# Side-chain replacements in a nanobody against protocadherin gamma-B6

The target was a cadherin domain of human protocadherin gamma-B6.

Target sequence: EPIRYSIPEELAKGSVVGNLAKDLGLSVLDVSARKLRVSAEKLHFSVDAESGDLLVKNRIDREQICKERRRCELQLEAVVENPLNIFHVIVVIEDVNDHAPQF

Starting nanobody, numbered sequentially: EVQLVESGGGLVQAGGSLRLSCAASGFTISTSVSYWYRQAPGKEREWVAAINYRGKINYADSVKGRFTISRDNSKNTVYLQMNSLKPEDTAVYYCNVLVMGLGGNNKFYWGQGTQVTVSS

Structure prediction before any mutation:
Amino acid sequence: EPIRYSIPEELAKGSVVGNLAKDLGLSVLDVSARKLRVSAEKLHFSVDAESGDLLVKNRIDREQICKERRRCELQLEAVVENPLNIFHVIVVIEDVNDHAPQF
Amino acid sequence: EVQLVESGGGLVQAGGSLRLSCAASGFTISTSVSYWYRQAPGKEREWVAAINYRGKINYADSVKGRFTISRDNSKNTVYLQMNSLKPEDTAVYYCNVLVMGLGGNNKFYWGQGTQVTVSS
Repeated sequence: EPIRYSIPEELAKGSVVGNLAKDLGLSVLDVSARKLRVSAEKLHFSVDAESGDLLVKNRIDREQICKERRRCELQLEAVVENPLNIFHVIVVIEDVNDHAPQF
Repeated sequence: EVQLVESGGGLVQAGGSLRLSCAASGFTISTSVSYWYRQAPGKEREWVAAINYRGKINYADSVKGRFTISRDNSKNTVYLQMNSLKPEDTAVYYCNVLVMGLGGNNKFYWGQGTQVTVSS
């Protein structure tokens, strides 16, 4: 069952997507000891080694990544070792220009 | 129910200052990620500033050194202090908050916006 995060587009490098380690049931000590990392298409995301947060690595440009697609989802795999486990993570990138401010 | 209410906009002369507030209800701002966006007439909405639940702050290059984002957890409110305002800063400013869910099911919310007009 994949972990899902929703973030707005155009977030700067270093912006938090979510607390990945916590959501996987890992302690902050597990982050380094088990080498928690993500396989991210085009390296858009990284894991902060101290906190286990999933961070934006490069500014998110929804139009460049998802082009014409109505739903912009990036699929990632979170990987840990000792033992090896792979987790599915989905990051939904919301278009800030398509929505009225009154939701 | 989650609600975000912006306030503090208005008309100000170039070089002046304004402080925007985003009062939150229905969740705790200190455990969320808060953003400010703005939208000038005829332009796309653009990101301005962010403060995360660990206190890390980021700004768009166009506002660095002039704008300051901050948070008052006792009032459940996020602020944007805007100094040295320019006519180019004229826009509707929106509060946007990413509310963390259980097991990673976060959700973001938008306020209604507050108008900032900077006259020359």

No experiment stands behind these structures or binding outcomes; all are computed predictions.

## 1. N106A

The binder's N106, in CDR3, lay against target Y5 and hydrogen-bonded to the backbone of target S6 and V17. On a quick computational pass, N106A seemed to hurt binding badly. The variant could not be placed reliably on the target. Alanine has no side-chain amide, so lost hydrogen bonds were the likely cause.

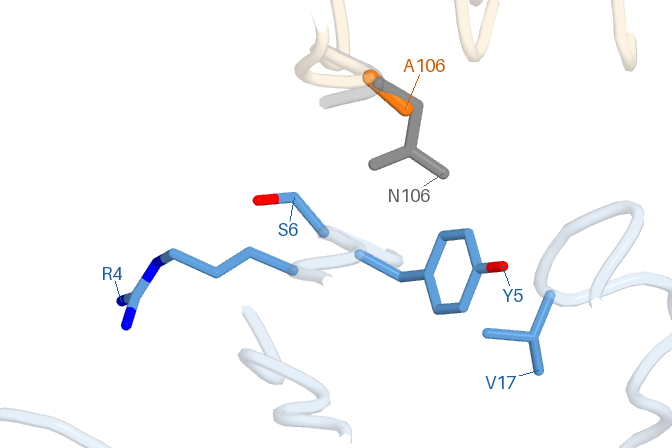
N106A laid onto the earlier design's pose near target R4, Y5, S6 and V17, with the old side chain gray, the new one orange and target residues blue. Each close-up shows one of several predicted models, with close polar atoms joined by dashes; only those that persist from model to model count as bonds in the text.

## 2. L98P and G103A

Both replacements fell in CDR3, where L98 grazed target S6, V16 and V17, and G103 grazed target I3 and D23. The predicted interaction suffered severely, and no dependable binding mode emerged. Proline restricts the backbone and alanine is less flexible than glycine, so either could have distorted the loop.

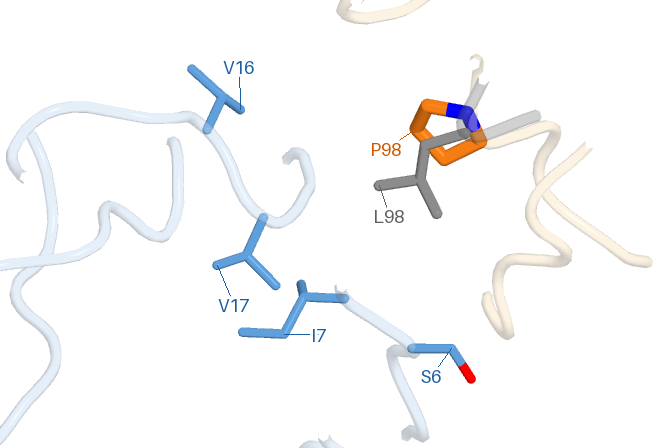
L98P beside target S6, I7, V16 and V17.

## 3. G104F

The backbone of G104, in CDR3, hydrogen-bonded to target D23. In silico, the G104F variant's affinity declined relative to the running best, still the starting design. Its position on the target was uncertain. A bulky ring may have crowded the site or disfavored the backbone shape that reached D23.

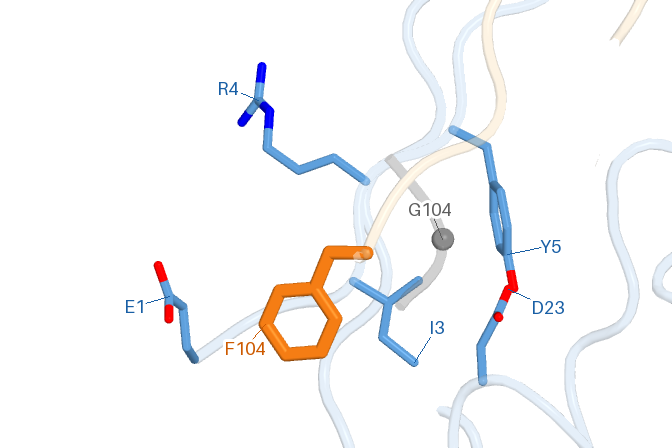
G104F beside target E1, I3, R4, Y5 and D23.

## 4. R54K and K56Q

In CDR2, R54 rested on target S51 and formed a salt bridge with target D53, while K56 had no lasting contact. A quick calculation suggested that the pair greatly weakened binding, and it yielded no trustworthy complex. Lysine keeps the charge but lacks arginine's flat, branched hydrogen-bonding group. That may have mattered, though K56Q also removed a positive charge.

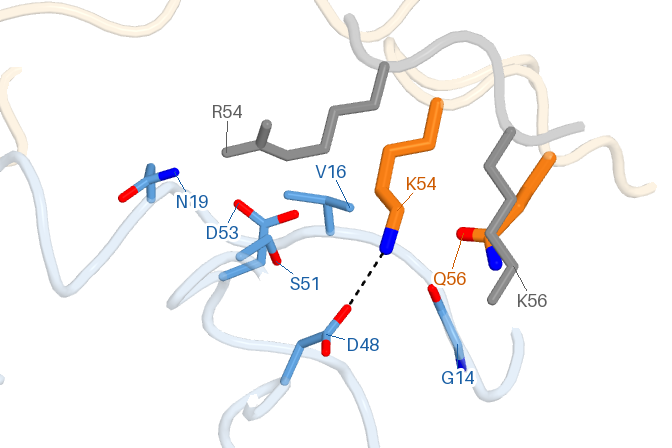
R54K and K56Q with target G14, V16, N19, D48, S51 and D53.

## 5. Y53N and L98Q

The binder's Y53, in CDR2, pressed against target V16 and D53 and hydrogen-bonded to the latter; L98 lightly touched target S6, V16 and V17. The modelled interaction suffered heavily, leaving the binder's placement unresolved. Asparagine lacks tyrosine's reach and packing surface, a plausible cost that could not be separated from that of L98Q.

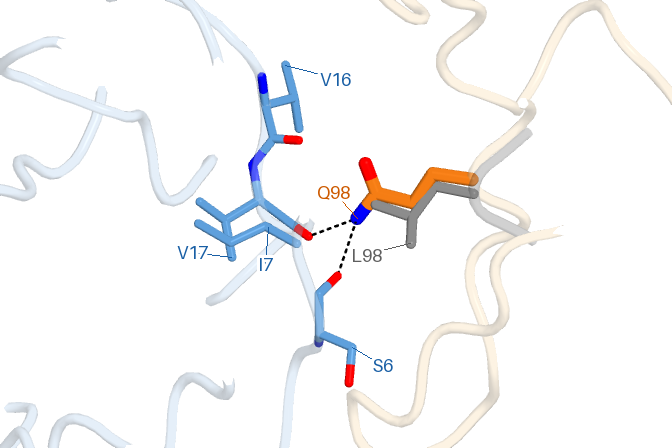
L98Q beside target S6, I7, V16 and V17.

## 6. Y53N and G104N

This design altered both the CDR2 tyrosine that met target V16 and D53 and the CDR3 glycine whose backbone bonded to target D23. Computed affinity fell far below that of the running best, with no reliable arrangement of the partners. Each position had already figured in a loss, and both replacements may have contributed.

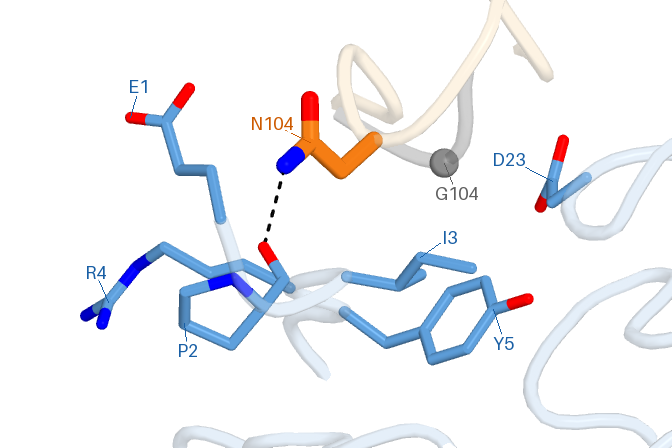
G104N beside target E1, P2, I3, R4, Y5 and D23.

## 7. N52D and L98N

N52, in CDR2, sat against target V16, and L98 made only glancing contact with target S6, V16 and V17. On a quick computational pass, the pair seemed to help binding, and this design became the running best.

The binder's D52 still met target V16, while N98 hydrogen-bonded to the backbone of target S6. Binder Y53 gained a bond to the backbone of target N19, and binder N105 paired backbone to backbone with target R4. In exchange, binder R45 lost its packing on target V96, R54 its packing on target S51, and N106 its bond to target V17. The new hydrogen bonds may have outweighed these losses, but neither replacement could be credited alone.

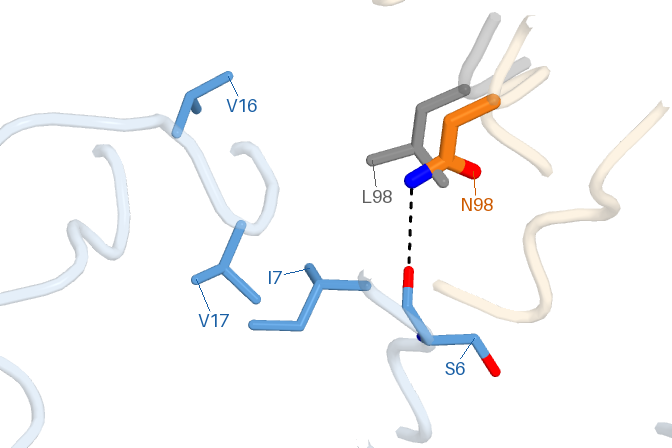
L98N beside target S6, I7, V16 and V17.

## 8. F108M

F108, in CDR3, covered target S6, I7, P8 and E94. With F108M, the predicted interaction benefited greatly, and the replacement was carried forward.

Methionine covered the same residues. Elsewhere, binder V33 settled against target V16, Y37 hydrogen-bonded to the backbone of target E9, and R45 returned to target V96. A flexible nonpolar chain probably fitted this patch better than a rigid ring, letting neighboring parts of the binder seat more closely.

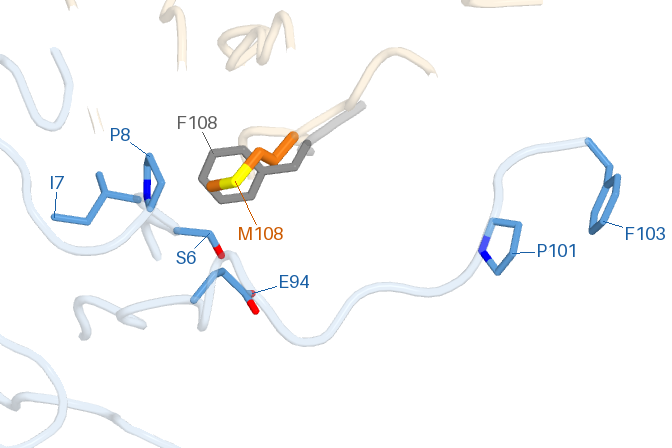
F108M beside target S6, I7, P8, E94, P101 and F103.

## 9. N58L and N98S

N58, in CDR2, skimmed target K13, G14 and S15, while N98 hydrogen-bonded to the backbone of target S6. In silico, affinity improved over the running best, and both replacements were kept.

L58 now lay against target G14 and S15, whereas S98 only brushed target S6. Binder W47 gained packing on target L11, and R54 on target S51 and D53, although R54 lost a bond to the backbone of target G14. Leucine's closer fit to the target loop offered a plausible, unisolated explanation. The hydrogen bond from position 98 was apparently dispensable.

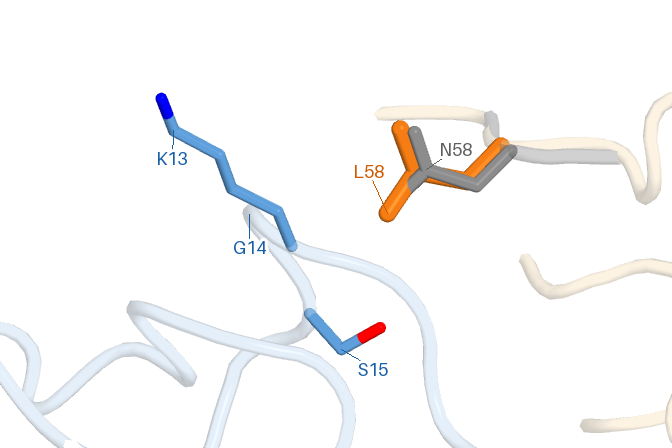
N58L beside target K13, G14 and S15.

## 10. Y53W and N106V

Binder Y53 contacted target V16 and hydrogen-bonded to target D53 and the N19 backbone. Binder N106 touched target S6 and bonded to its backbone. A quick calculation indicated that the replacements hurt binding severely, and no convincing complex formed. Tryptophan is aromatic but lacks the hydroxyl, and valine, like alanine earlier, lacks the amide. Either change could have broken polar contacts.

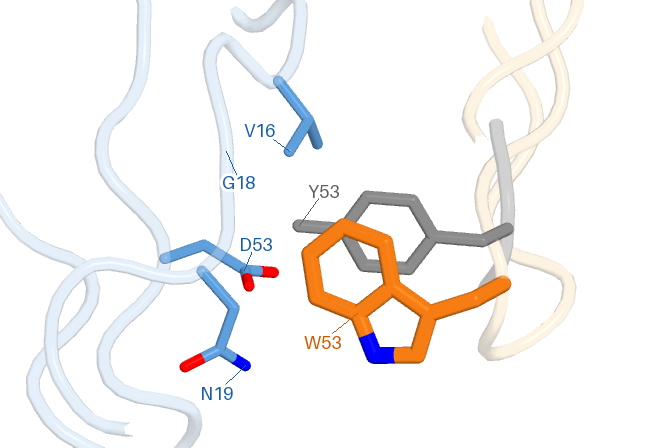
Y53W beside target V16, G18, N19 and D53.

## 11. Y53G and Y109K

Binder Y53 engaged target V16, N19 and D53, whereas Y109, in CDR3, just reached target F103. The modelled interaction suffered greatly, and the binder found no well-defined position. Glycine removed the whole side chain from a well-connected site, which seemed a sufficient reason, although the lysine may have added to the loss.

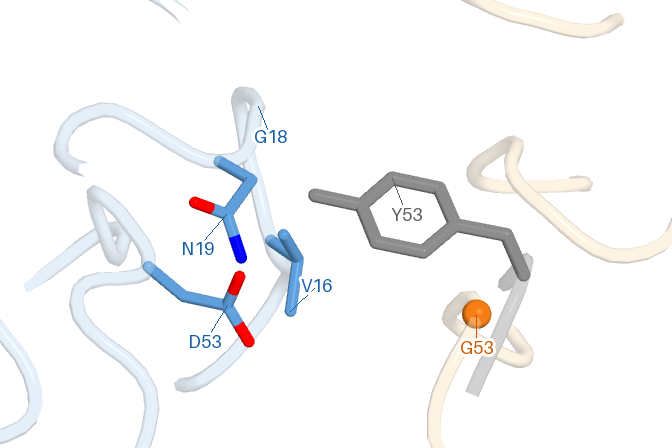
Y53G beside target V16, G18, N19 and D53.

## 12. L58I and N96D

L58 rested on target G14 and S15, and N96, at the base of CDR3, grazed target P8. Computed affinity declined sharply relative to the running best. Yet I58 and D96 kept those same contacts, which therefore did not explain the result. Isoleucine's branching near the backbone or a poorly solvated charge on aspartate were possible causes.

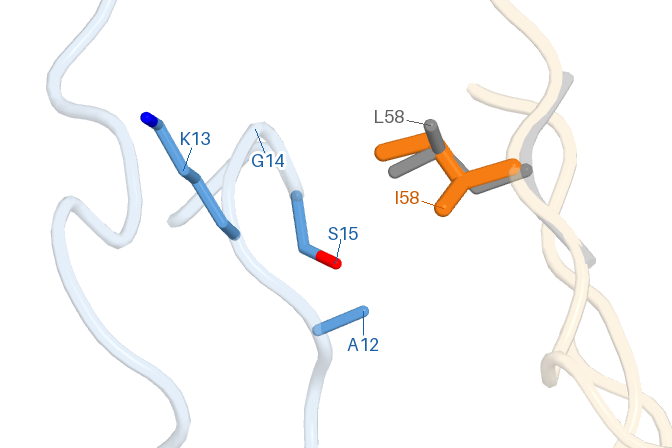
L58I beside target A12, K13, G14 and S15.

## 13. Y53G and L58V

Both replacements were in CDR2, where Y53 met target V16, N19 and D53, and L58 met target G14 and S15. On a quick computational pass, binding seemed much weaker, with no credible placement of the binder. Both side chains shrank, probably costing packing. Since Y53G had appeared in an earlier large loss, little could be concluded about valine.

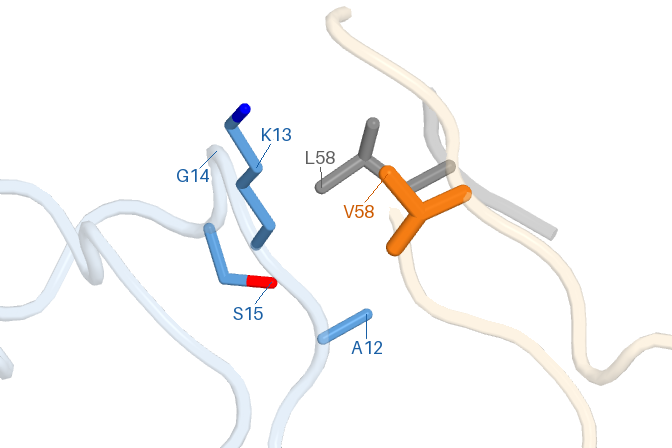
L58V beside target A12, K13, G14 and S15.

## 14. R54Q and L58T

Binder R54 lay against target S51 and D53, forming a salt bridge with the aspartate, and L58 covered target G14 and S15. The predicted interaction suffered badly.

Q54 hydrogen-bonded to target D53 but, being neutral, could not form a salt bridge. T58 made only faint contact with target S15, and binder G103 lost its backbone bond to target D23. Reduced charge pairing and thinner packing may both have counted.

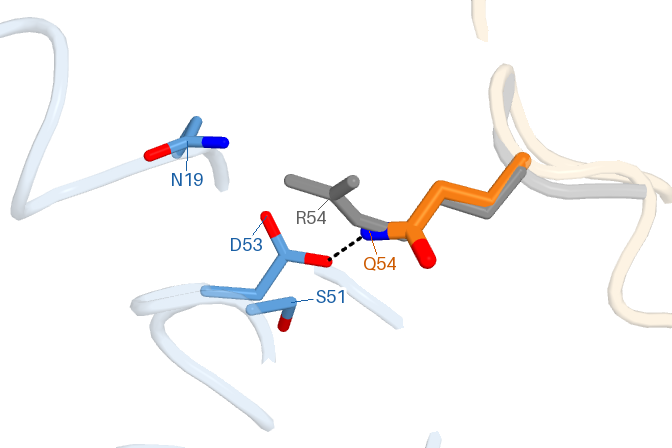
R54Q beside target N19, S51 and D53.

## 15. R54Y and M108H

R54 paired with target D53 and touched target S51, while M108 spanned target S6, I7, P8 and E94. In silico, affinity dropped far below the running best, and the binding geometry was uncertain. Tyrosine offered no charge to the aspartate, and histidine put a rigid, polar ring where methionine had outperformed phenylalanine. Either could have been responsible.

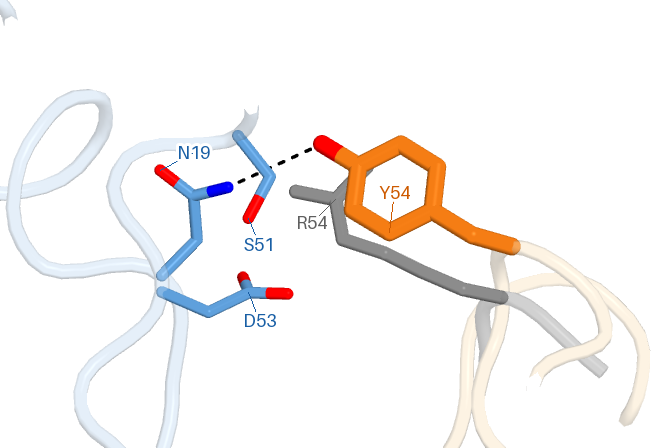
R54Y beside target N19, S51 and D53.

## 16. S98A and Y109L

These CDR3 residues touched the target only lightly, S98 at target S6 and Y109 at target F103. A quick calculation suggested that the pair was roughly binding-neutral, and the running best was retained.

Neither new residue held a steady contact. Binder G103 lost its bond to target D23, and M108 its packing on target I7. Neither the serine hydroxyl nor the tyrosine ring appeared essential.

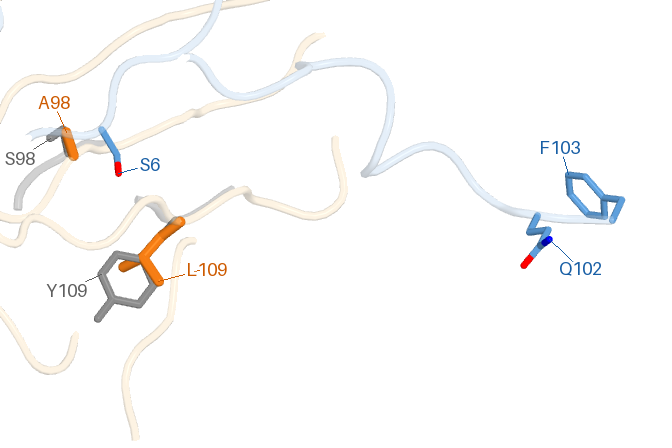
Y109L and S98A with target S6, Q102 and F103.

## 17. L102I

L102, in CDR3, had no persistent contact with the target. The predicted interaction was essentially unaffected by L102I, which was not carried forward. Isoleucine likewise stayed clear of the target, so exchanging these similar side chains probably changed little at the interface.

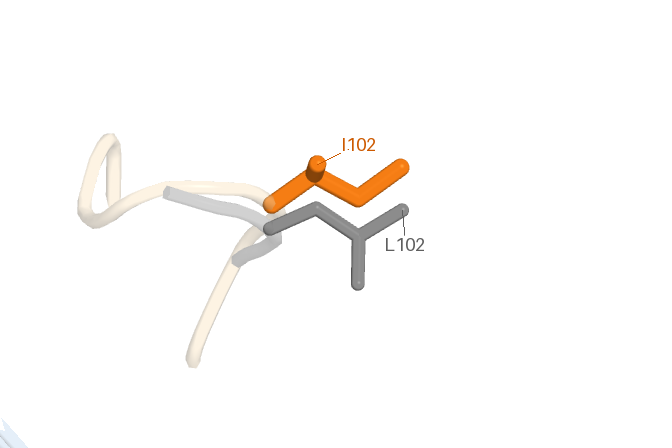
L102I, with no target residue close enough to be drawn.

## 18. Y109N

Binder Y109 made only marginal contact with target F103. The Y109N variant's computed affinity declined steeply relative to the running best, and it could not be placed with confidence. So light a contact did not explain the loss. Because leucine had been tolerated alongside S98A, whereas lysine had figured in a loss, a large hydrophobic residue here may have supported the shape of CDR3.

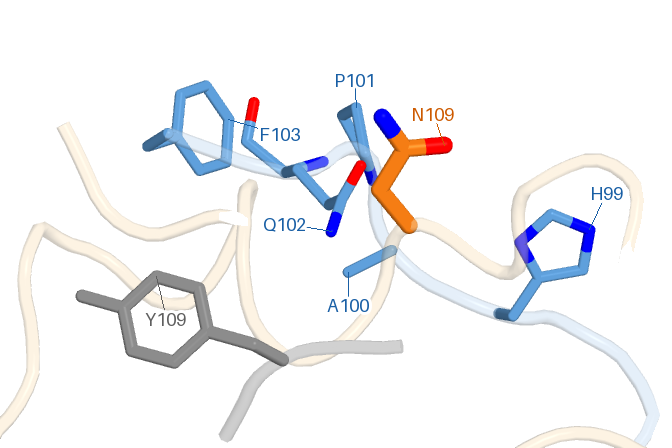
Y109N laid onto the earlier design's pose near target H99, A100, P101, Q102 and F103.

## What the target favored

The best design overall was design 9, which differed from the start by N52D, N58L, L98S and F108M. Its interface was modelled with confidence, and its predicted binding was far better than the starting nanobody's.

Its sequence: EVQLVESGGGLVQAGGSLRLSCAASGFTISTSVSYWYRQAPGKEREWVAAIDYRGKILYADSVKGRFTISRDNSKNTVYLQMNSLKPEDTAVYYCNVSVMGLGGNNKMYWGQGTQVTVSS

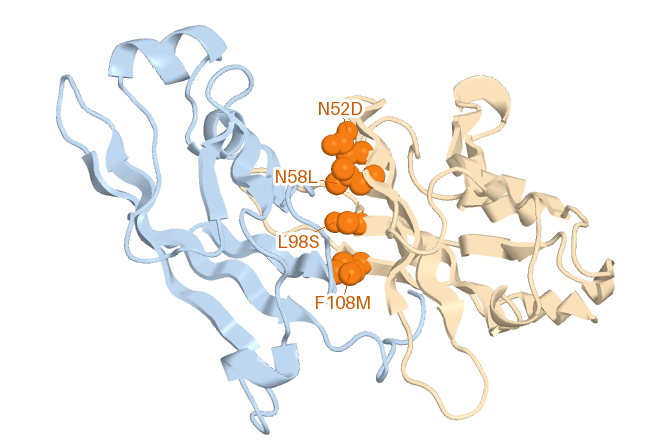
The whole final complex, with the target pale blue, the binder pale orange and side chains that differ from the start as orange spheres.

In CDR2, the predictions favored tyrosine at 53 for packing on target V16 and hydrogen bonding to target N19 and D53. They also favored arginine at 54 opposite target D53, and leucine at 58 against target G14 and S15, although these positions were only ever changed alongside others.

In CDR3, they favored glycines at 103 and 104 beside target D23, asparagine at 106 for the backbone of target S6, and flexible, nonpolar methionine at 108 over target S6, I7, P8 and E94. Small residues suited position 98, and 102 accepted leucine or isoleucine. Framework residues Y37, R45, W47 and W110 completed the interface around target P8 to A12 and V96 to H99, but were never varied.

The predictions argued against adding bulk at binder position 104, removing the amide at 106, giving up the tyrosine and arginine that met target D53, and placing a small polar residue at 109, however slight its contact with the target.